Fitting a small helical binder to ENY2

A binder for ENY2 has to cover greasy side chains on the target's helices while accommodating the arginines, lysines and glutamates among them. Burying hydrocarbon is favorable, but burying an unpaired charge is costly, and here the two kinds of surface lie close together.

The target is the transcription and mRNA export factor ENY2 from Sphaeropleales: MSSRVKNDAKEEEASAAAREVSLEAKIRHELIRSGERERLKRLLRDKLTECGWRDDVKQRCREYIQQRGRDNVTADDVVRHVRPQGRAAVPDSVKADLLMQIKSFMVQL

The starting binder has 65 residues and two helices: MEFFSFEDVEEAGEKFWKEVEKKLAKILKAKKSGDKKKLKKKQKELIKHIFEGKTDLSLYEILSN

Computed backbone of the complex, before any changes:
Amino acid sequence: MSSRVKNDAKEEEASAAAREVSLEAKIRHELIRSGERERLKRLLRDKLTECGWRDDVKQRCREYIQQRGRDNVTADDVVRHVRPQGRAAVPDSVKADLLMQIKSFMVQL
Amino acid sequence: MEFFSFEDVEEAGEKFWKEVEKKLAKILKAKKSGDKKKLKKKQKELIKHIFEGKTDLSLYEILSN
Repeated sequence: MSSRVKNDAKEEEASAAAREVSLEAKIRHELIRSGERERLKRLLRDKLTECGWRDDVKQRCREYIQQRGRDNVTADDVVRHVRPQGRAAVPDSVKADLLMQIKSFMVQL
Repeated sequence: MEFFSFEDVEEAGEKFWKEVEKKLAKILKAKKSGDKKKLKKKQKELIKHIFEGKTDLSLYEILSN
């Protein structure tokens, strides 16, 4: 491969990286401008509340605090203990719904 | 239940969305390329970030409440 072809490929790689950063900025601006970022946050919170996930996580937090004693536990301790359980408890249907909403947003970009 | 400072909640939310923006950009590139395997892979990576990442949404929801 000639040095000229190699240099062209290197320039194309750098230009593609610059276009990707610009695309990220466009997505950020559109997420904020359209209100989609706030809408997705609210939608996910509502879905997790409806399926009982939030109540389940809050109860696990309360049980852990009671087990350790309020004076013997920090907020960071509670998060570290409960986080793996919360991740495992998210229903696949909630994940699928969120992906569908994101796909809908991306069509309009 | 307010175990976390405002700074912790705001920083976690910003890191979460910054990574979402990166992954959406990669999904758009894969869609334009027409490579269906790459598109599906990038979509799976976004879902993994949302629910299994360091600043996953479950932590963000706990902190924002």

All structures and outcomes here are computed predictions, and no binding has been measured. A script chooses the changes, and each candidate is compared with the working design, the best one so far. Changes are always to the binder, and the residues they touch are the target's.

The first candidate is M1F/N65R, at the binder's two ends. M1 rests on the target's I65, while N65 grazes R54 and K58. The pair ranks higher and becomes the working design. F1 finds no steady partner and R65 only brushes the target's R45, so the contacts do not explain the gain.

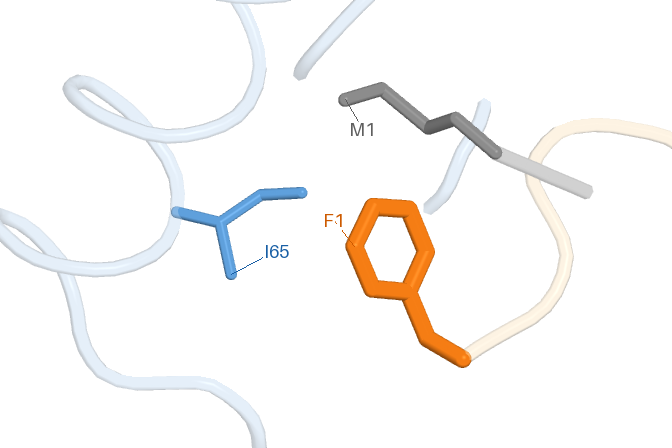
M1F near the target's I65, with the old binder overlaid on the new pose, the old side chain gray, the new one orange and target residues blue. Here and below, any dashes link polar atoms that lie close in one sampled model; the discussion ignores those that don't recur across predictions.

Next comes L24M/K54G. L24, in the first helix, lies against the target's I27 and M106, and K54, in the second, skims R83 and R87. The predicted gain is large, and both changes are kept. The pose shifts, and M24 reaches the target's L31 and F105 as well as the old partners, while G54 just grazes L44. Flexible methionine may fill this hydrophobic patch better, and removing a lysine near two arginines may ease repulsion. Either could be responsible.

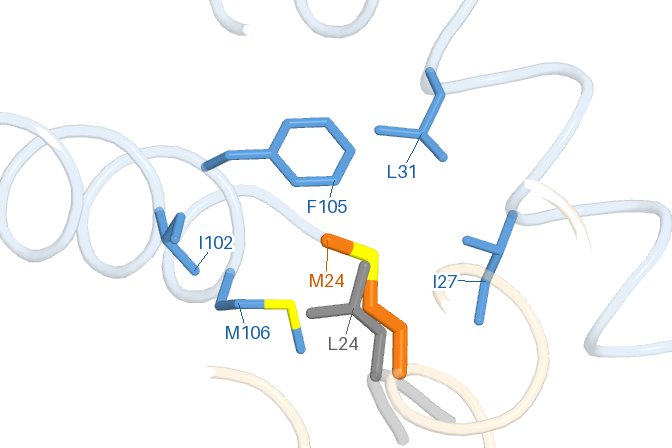
L24M with the target's I27, L31, I102, F105 and M106.

In A25P/L46V, the alanine being replaced touches the target's L23, and the leucine has only a glancing contact with I102. This candidate ranks far lower. P25 touches the target's L23, E24 and I27, but V46 has no steady contact and the binder's M24 loses L31. Proline cannot donate a backbone hydrogen bond and valine is a weak helix former, so strained helices are a plausible cause.

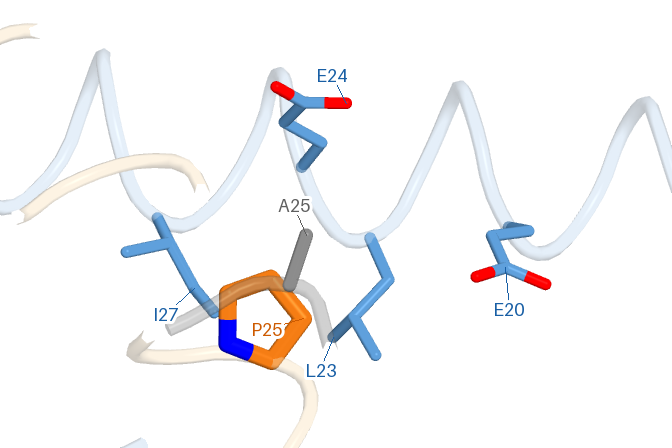
A25P beside the target's E20, L23, E24 and I27.

Q43M/F51A/T55A alters the second helix. Q43 has no steady partner, F51 sits on the target's K95 and L98, and T55 on W53 and V90. The result is a predicted gain, and all three changes join the working design. M43 picks up the target's L99, the alanines keep K95 and W53, and the binder's I47 gains K95 and L98. Smaller side chains may let the helix settle closer, though the new methionine could matter as much.

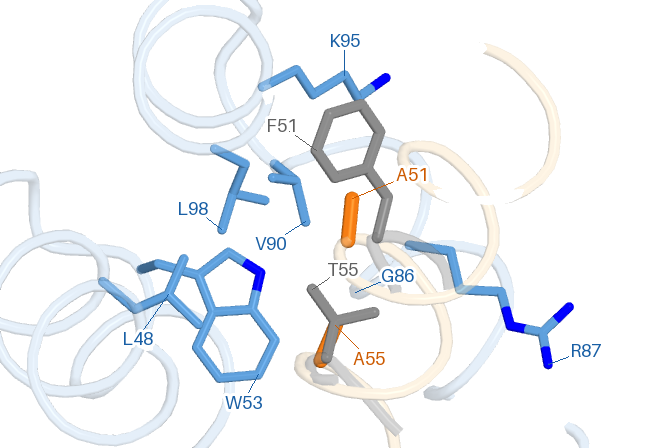
T55A and F51A among the target's W53, V90, K95 and L98.

K32R/I47L changes a lysine with no steady contact and an isoleucine that now spans the target's K95, L98, L99 and I102. The ranking barely moves, so the working design stays. R32 brushes the target's L23. L47 holds only L98 and L99, and the binder's M43 loses L99. Keeping a hydrophobe on those target leucines seems to be enough.

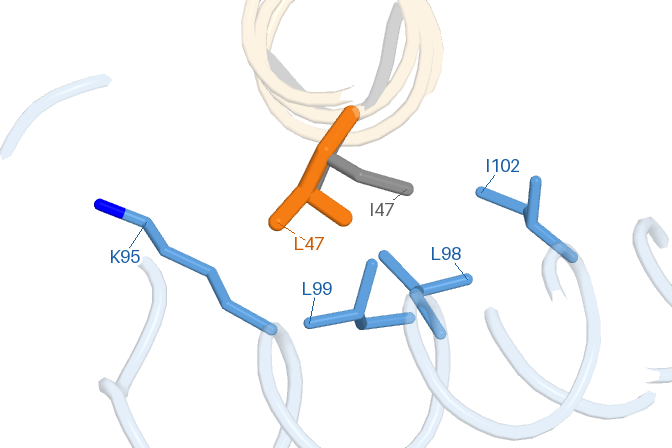
I47L against the target's K95, L98, L99 and I102.

I47L/R65Q pairs the same swap on that patch with a change to the terminal arginine, which has no steady partner in the working design. There is no clear gain or loss, and neither change is kept. L47 again covers the target's L98 and L99, and Q65 hydrogen bonds to R54. A bond at a chain end, probably exposed to competing water, may be worth little.

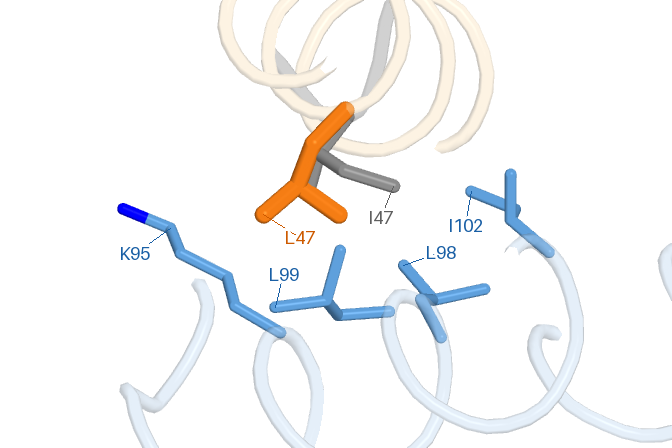
I47L in this candidate, with the target's K95, L98, L99 and I102.

M43W/E52D replaces a methionine on the target's L99 and a glutamate that forms a salt bridge with R87. It ranks about level and is set aside. D52 keeps the bridge, and W43 spreads over the target's L99, I102, K103 and M106. Meanwhile the binder's I47 loses L98 and I102, so the large ring may simply trade one contact for another.

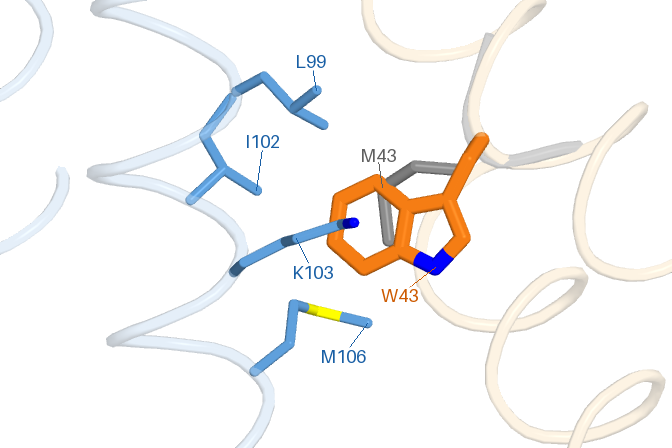
M43W with the target's L99, I102, K103 and M106.

With I47Q/L59K, the residues in question are the isoleucine on the target's K95, L98, L99 and I102, and a leucine against V82 and R83. A large predicted loss follows. The pose shifts, Q47 retains only L99, and K59 puts positive charge near the target's R83. Weaker hydrophobic packing and charge repulsion probably both hurt, though their shares cannot be separated.

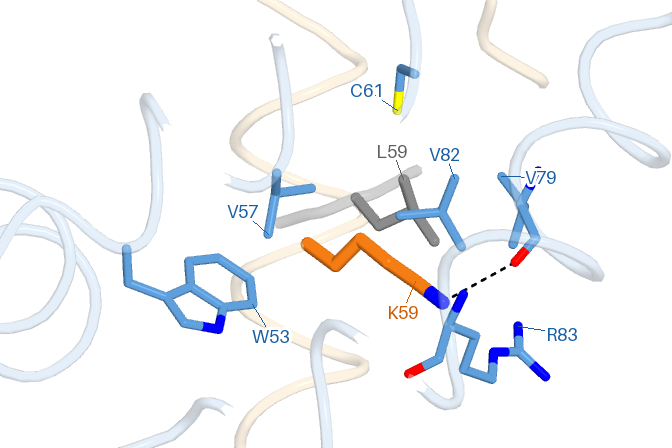
L59K among the target's W53, V57, V79, V82 and R83.

The next candidate is K42R/I47L/I50A. K42 has no steady partner, I47 occupies its usual patch, and I50 lies on the target's L98 and I102. The ranking is essentially unchanged, as is the working design. R42 finds no partner either, L47 keeps L98 and L99, and A50 barely reaches the target. The binder's L46 now touches I102, which may make up for some of the missing bulk.

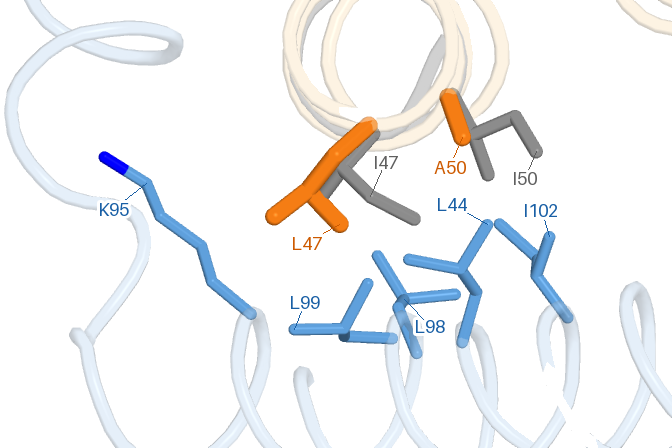
I47L and I50A with the target's L44, K95, L98, L99 and I102.

F1H/D56I/L59F involves both halves of the chain. In the working design, F1 has settled on the target's C61, R62 and I65, D56 touches R83 and pairs with R87, and L59 meets V82 and R83. The trio ranks far lower. H1 merely grazes the target's R70, and I56 keeps R83 but cannot form the salt bridge. F59 reaches V57, V79 and V82, while the binder's Y60 loses V79. The missing charge pair, the lost terminal packing or crowding by the new ring could each contribute.

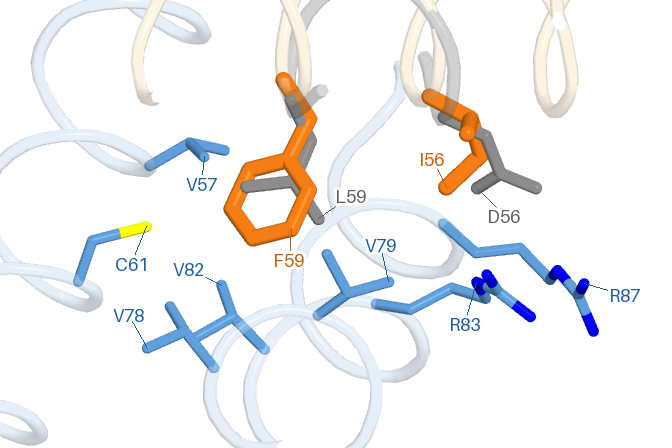
L59F and D56I near the target's V57, V79, V82, R83 and R87.

M24R/M43Q exchanges both methionines, one nestled among the target's I27, L31, F105 and M106, the other on L99. The predicted loss is large, and the binder takes a different pose. R24 has no steady contact, and Q43 ends up by the target's R70. Earlier working designs carried Q43, so the likelier cause is arginine's charge facing a hydrophobic patch.

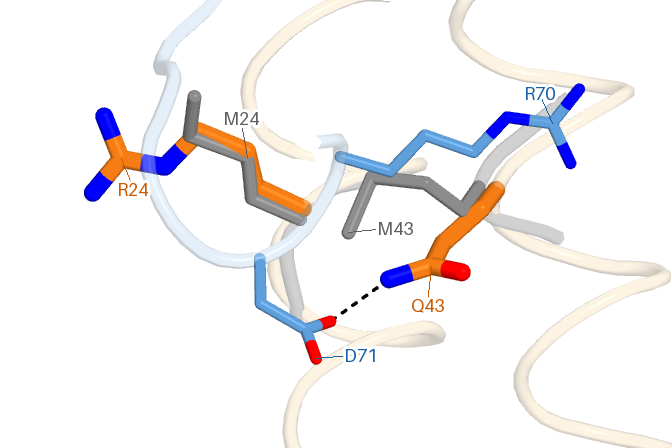
M24R and M43Q with the target's R70 and D71, the old binder overlaid on the new pose.

A25K/A51M enlarges two alanines, which touch the target's L23 and K95 respectively. This comes out about even and is not adopted. K25 forms salt bridges with the target's E20 and E24, and M51 adds V90, but the binder's L28 loses L23 and its I47 loses I102. The gains and losses may cancel. Position 25 evidently has room for a long side chain, which suggests that the earlier proline's size was not the trouble.

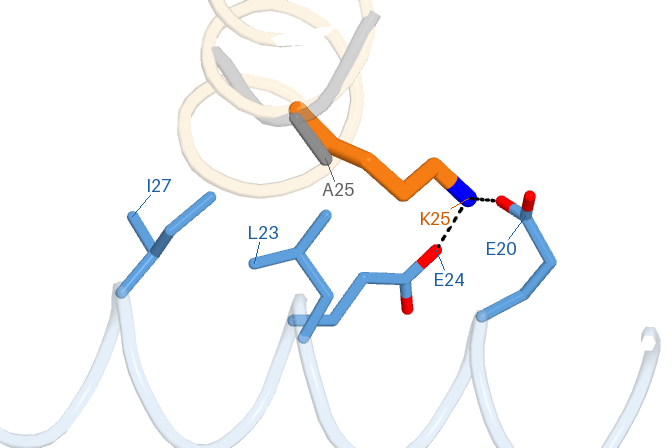
A25K beside the target's E20, L23, E24 and I27.

In F3P/S58E, the phenylalanine starts out on the target's I65, T74 and A75, and the serine on W53. No clear change in rank results, so the working design stands. P3 has no steady contact, and the binder's F1 moves to R70 and V73. E58 forms salt bridges with the target's R45 and R54, while the binder's E61 loses its own bridge to R54. Proline is probably easier to accommodate in this loop than in a helix.

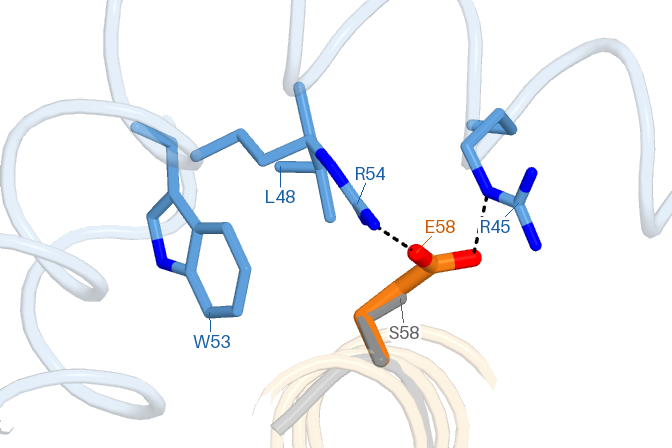
S58E with the target's R45, L48, W53 and R54.

Then comes I27A/K29L/R65Q. The binder's I27 touches the target's M106, K29 pairs with E20, and R65 has no steady partner. The candidate ranks alongside the working design without replacing it. A27 barely meets M106, L29 lies against E20 and L23, and Q65 again bonds to R54. The binder's K26 takes over the bridge to E20 and its M43 reaches M106, so other residues appear to compensate.

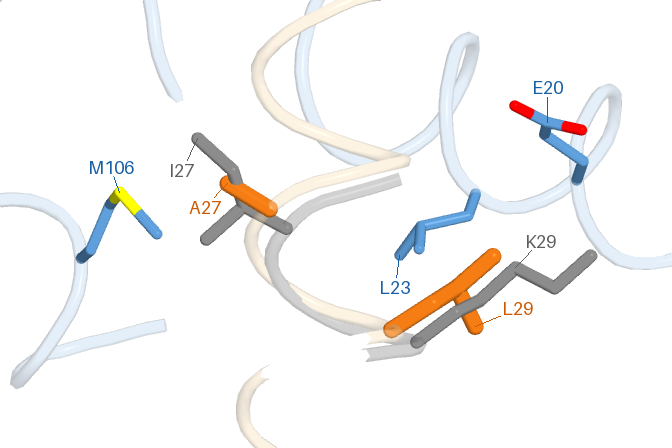
K29L and I27A with the target's E20, L23 and M106.

F3K/K38A revisits the ring on the target's I65, T74 and A75, together with a lysine that has no steady contact. Neither a gain nor a loss emerges, and the changes are dropped. A38 stays clear of the target and K3 only skims A75. The binder's F1 slides onto R70, V73 and T74, suggesting that this loop has more than one workable arrangement.

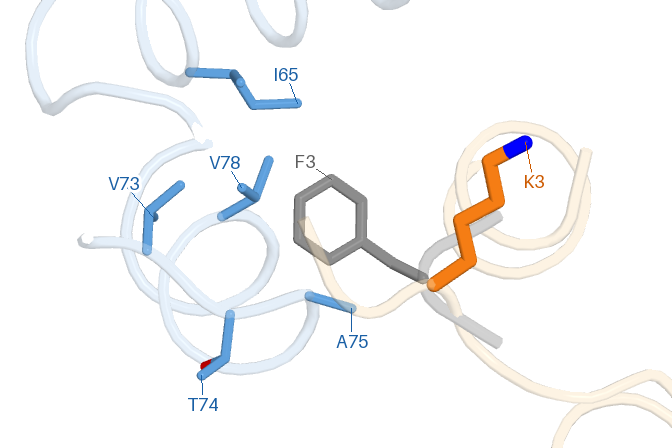
F3K near the target's I65, V73, T74, A75 and V78.

F3Y/A25Q adds a hydroxyl to that same ring and lengthens the alanine on the target's L23. Its rank is much the same, and it is not carried forward. Y3 keeps the phenylalanine's partners, while Q25 holds L23 and hydrogen bonds to the backbone of the target's E20. The existing packing largely survives, and the extra bond seems to add little.

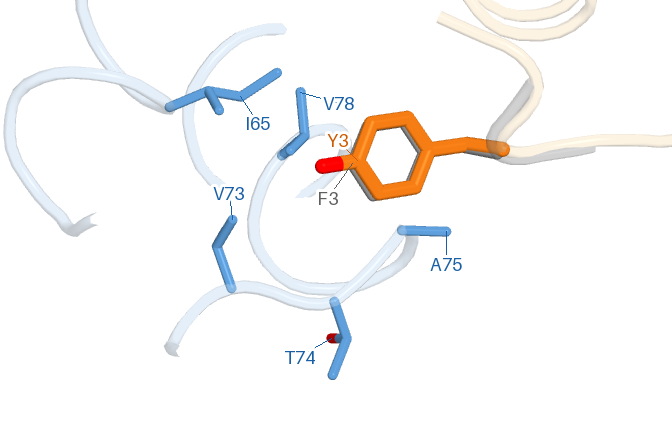
Y3, from the F3Y change, with the target's I65, V73, T74, A75 and V78.

G13E/K32R/I50A changes two residues with no steady contact, plus the isoleucine on the target's L98 and I102. It roughly ties with the working design and is left aside. E13 forms a salt bridge with the target's K41, R32 remains unpartnered, and A50 again makes only light contact. The bridge might offset lost packing, or neither may matter much.

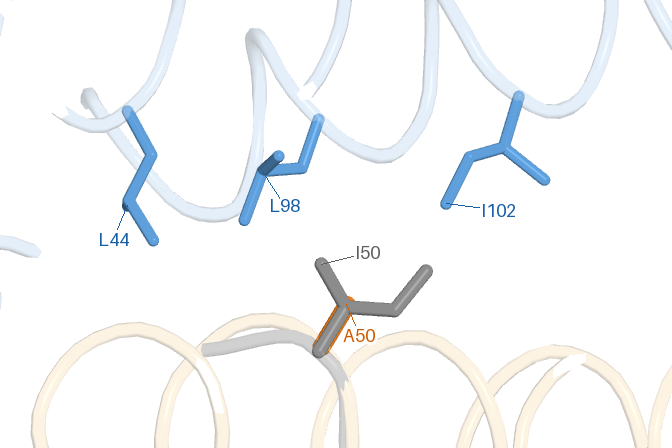
I50A with the target's L44, L98 and I102.

The best design overall is therefore the one reached at the fourth candidate, carrying M1F/L24M/Q43M/F51A/K54G/T55A/N65R. It ranks far higher than the start, and its predicted interface is confident.

Its sequence is: FEFFSFEDVEEAGEKFWKEVEKKMAKILKAKKSGDKKKLKKKMKELIKHIAEGGADLSLYEILSR

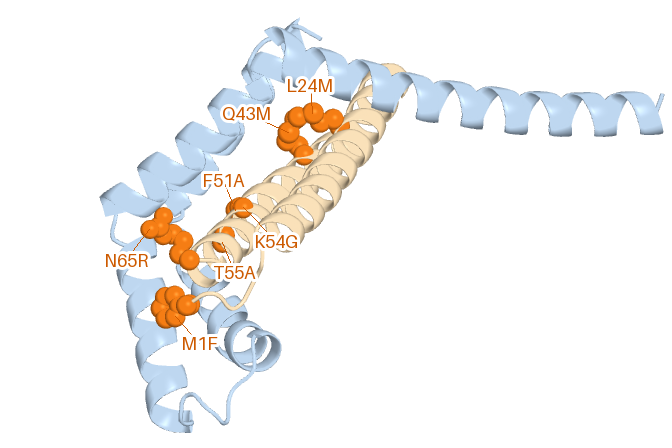
The final complex, with the target pale blue, the binder pale orange and the side chains that differ from the start as orange spheres.

The predictions favor a binder anchored by hydrophobic side chains on both helices. Position 24 suits methionine against the target's I27, L31, F105 and M106. Position 47 takes isoleucine or leucine on the target's L98 and L99, and position 59 does best among those tried with leucine by V82 and R83. The binder's W17, L28, I62 and L63 add packing in the model, but were never varied.

Around these anchors, the favored design has acidic residues at 52 and 56 facing the target's R87, small ones at 51, 54 and 55, and methionine at 43, although 43 and 51 tolerate more bulk. Binder positions 3 and 50 are forgiving, and added salt bridges or hydrogen bonds at the edges bring no clear predicted gain.

The large predicted losses all come from combined changes, so the warnings are inferences. They argue against proline within the first helix, charged or polar side chains at the hydrophobic anchors, positive charge beside the target's R83, and giving up the aspartate at 56 while enlarging position 59.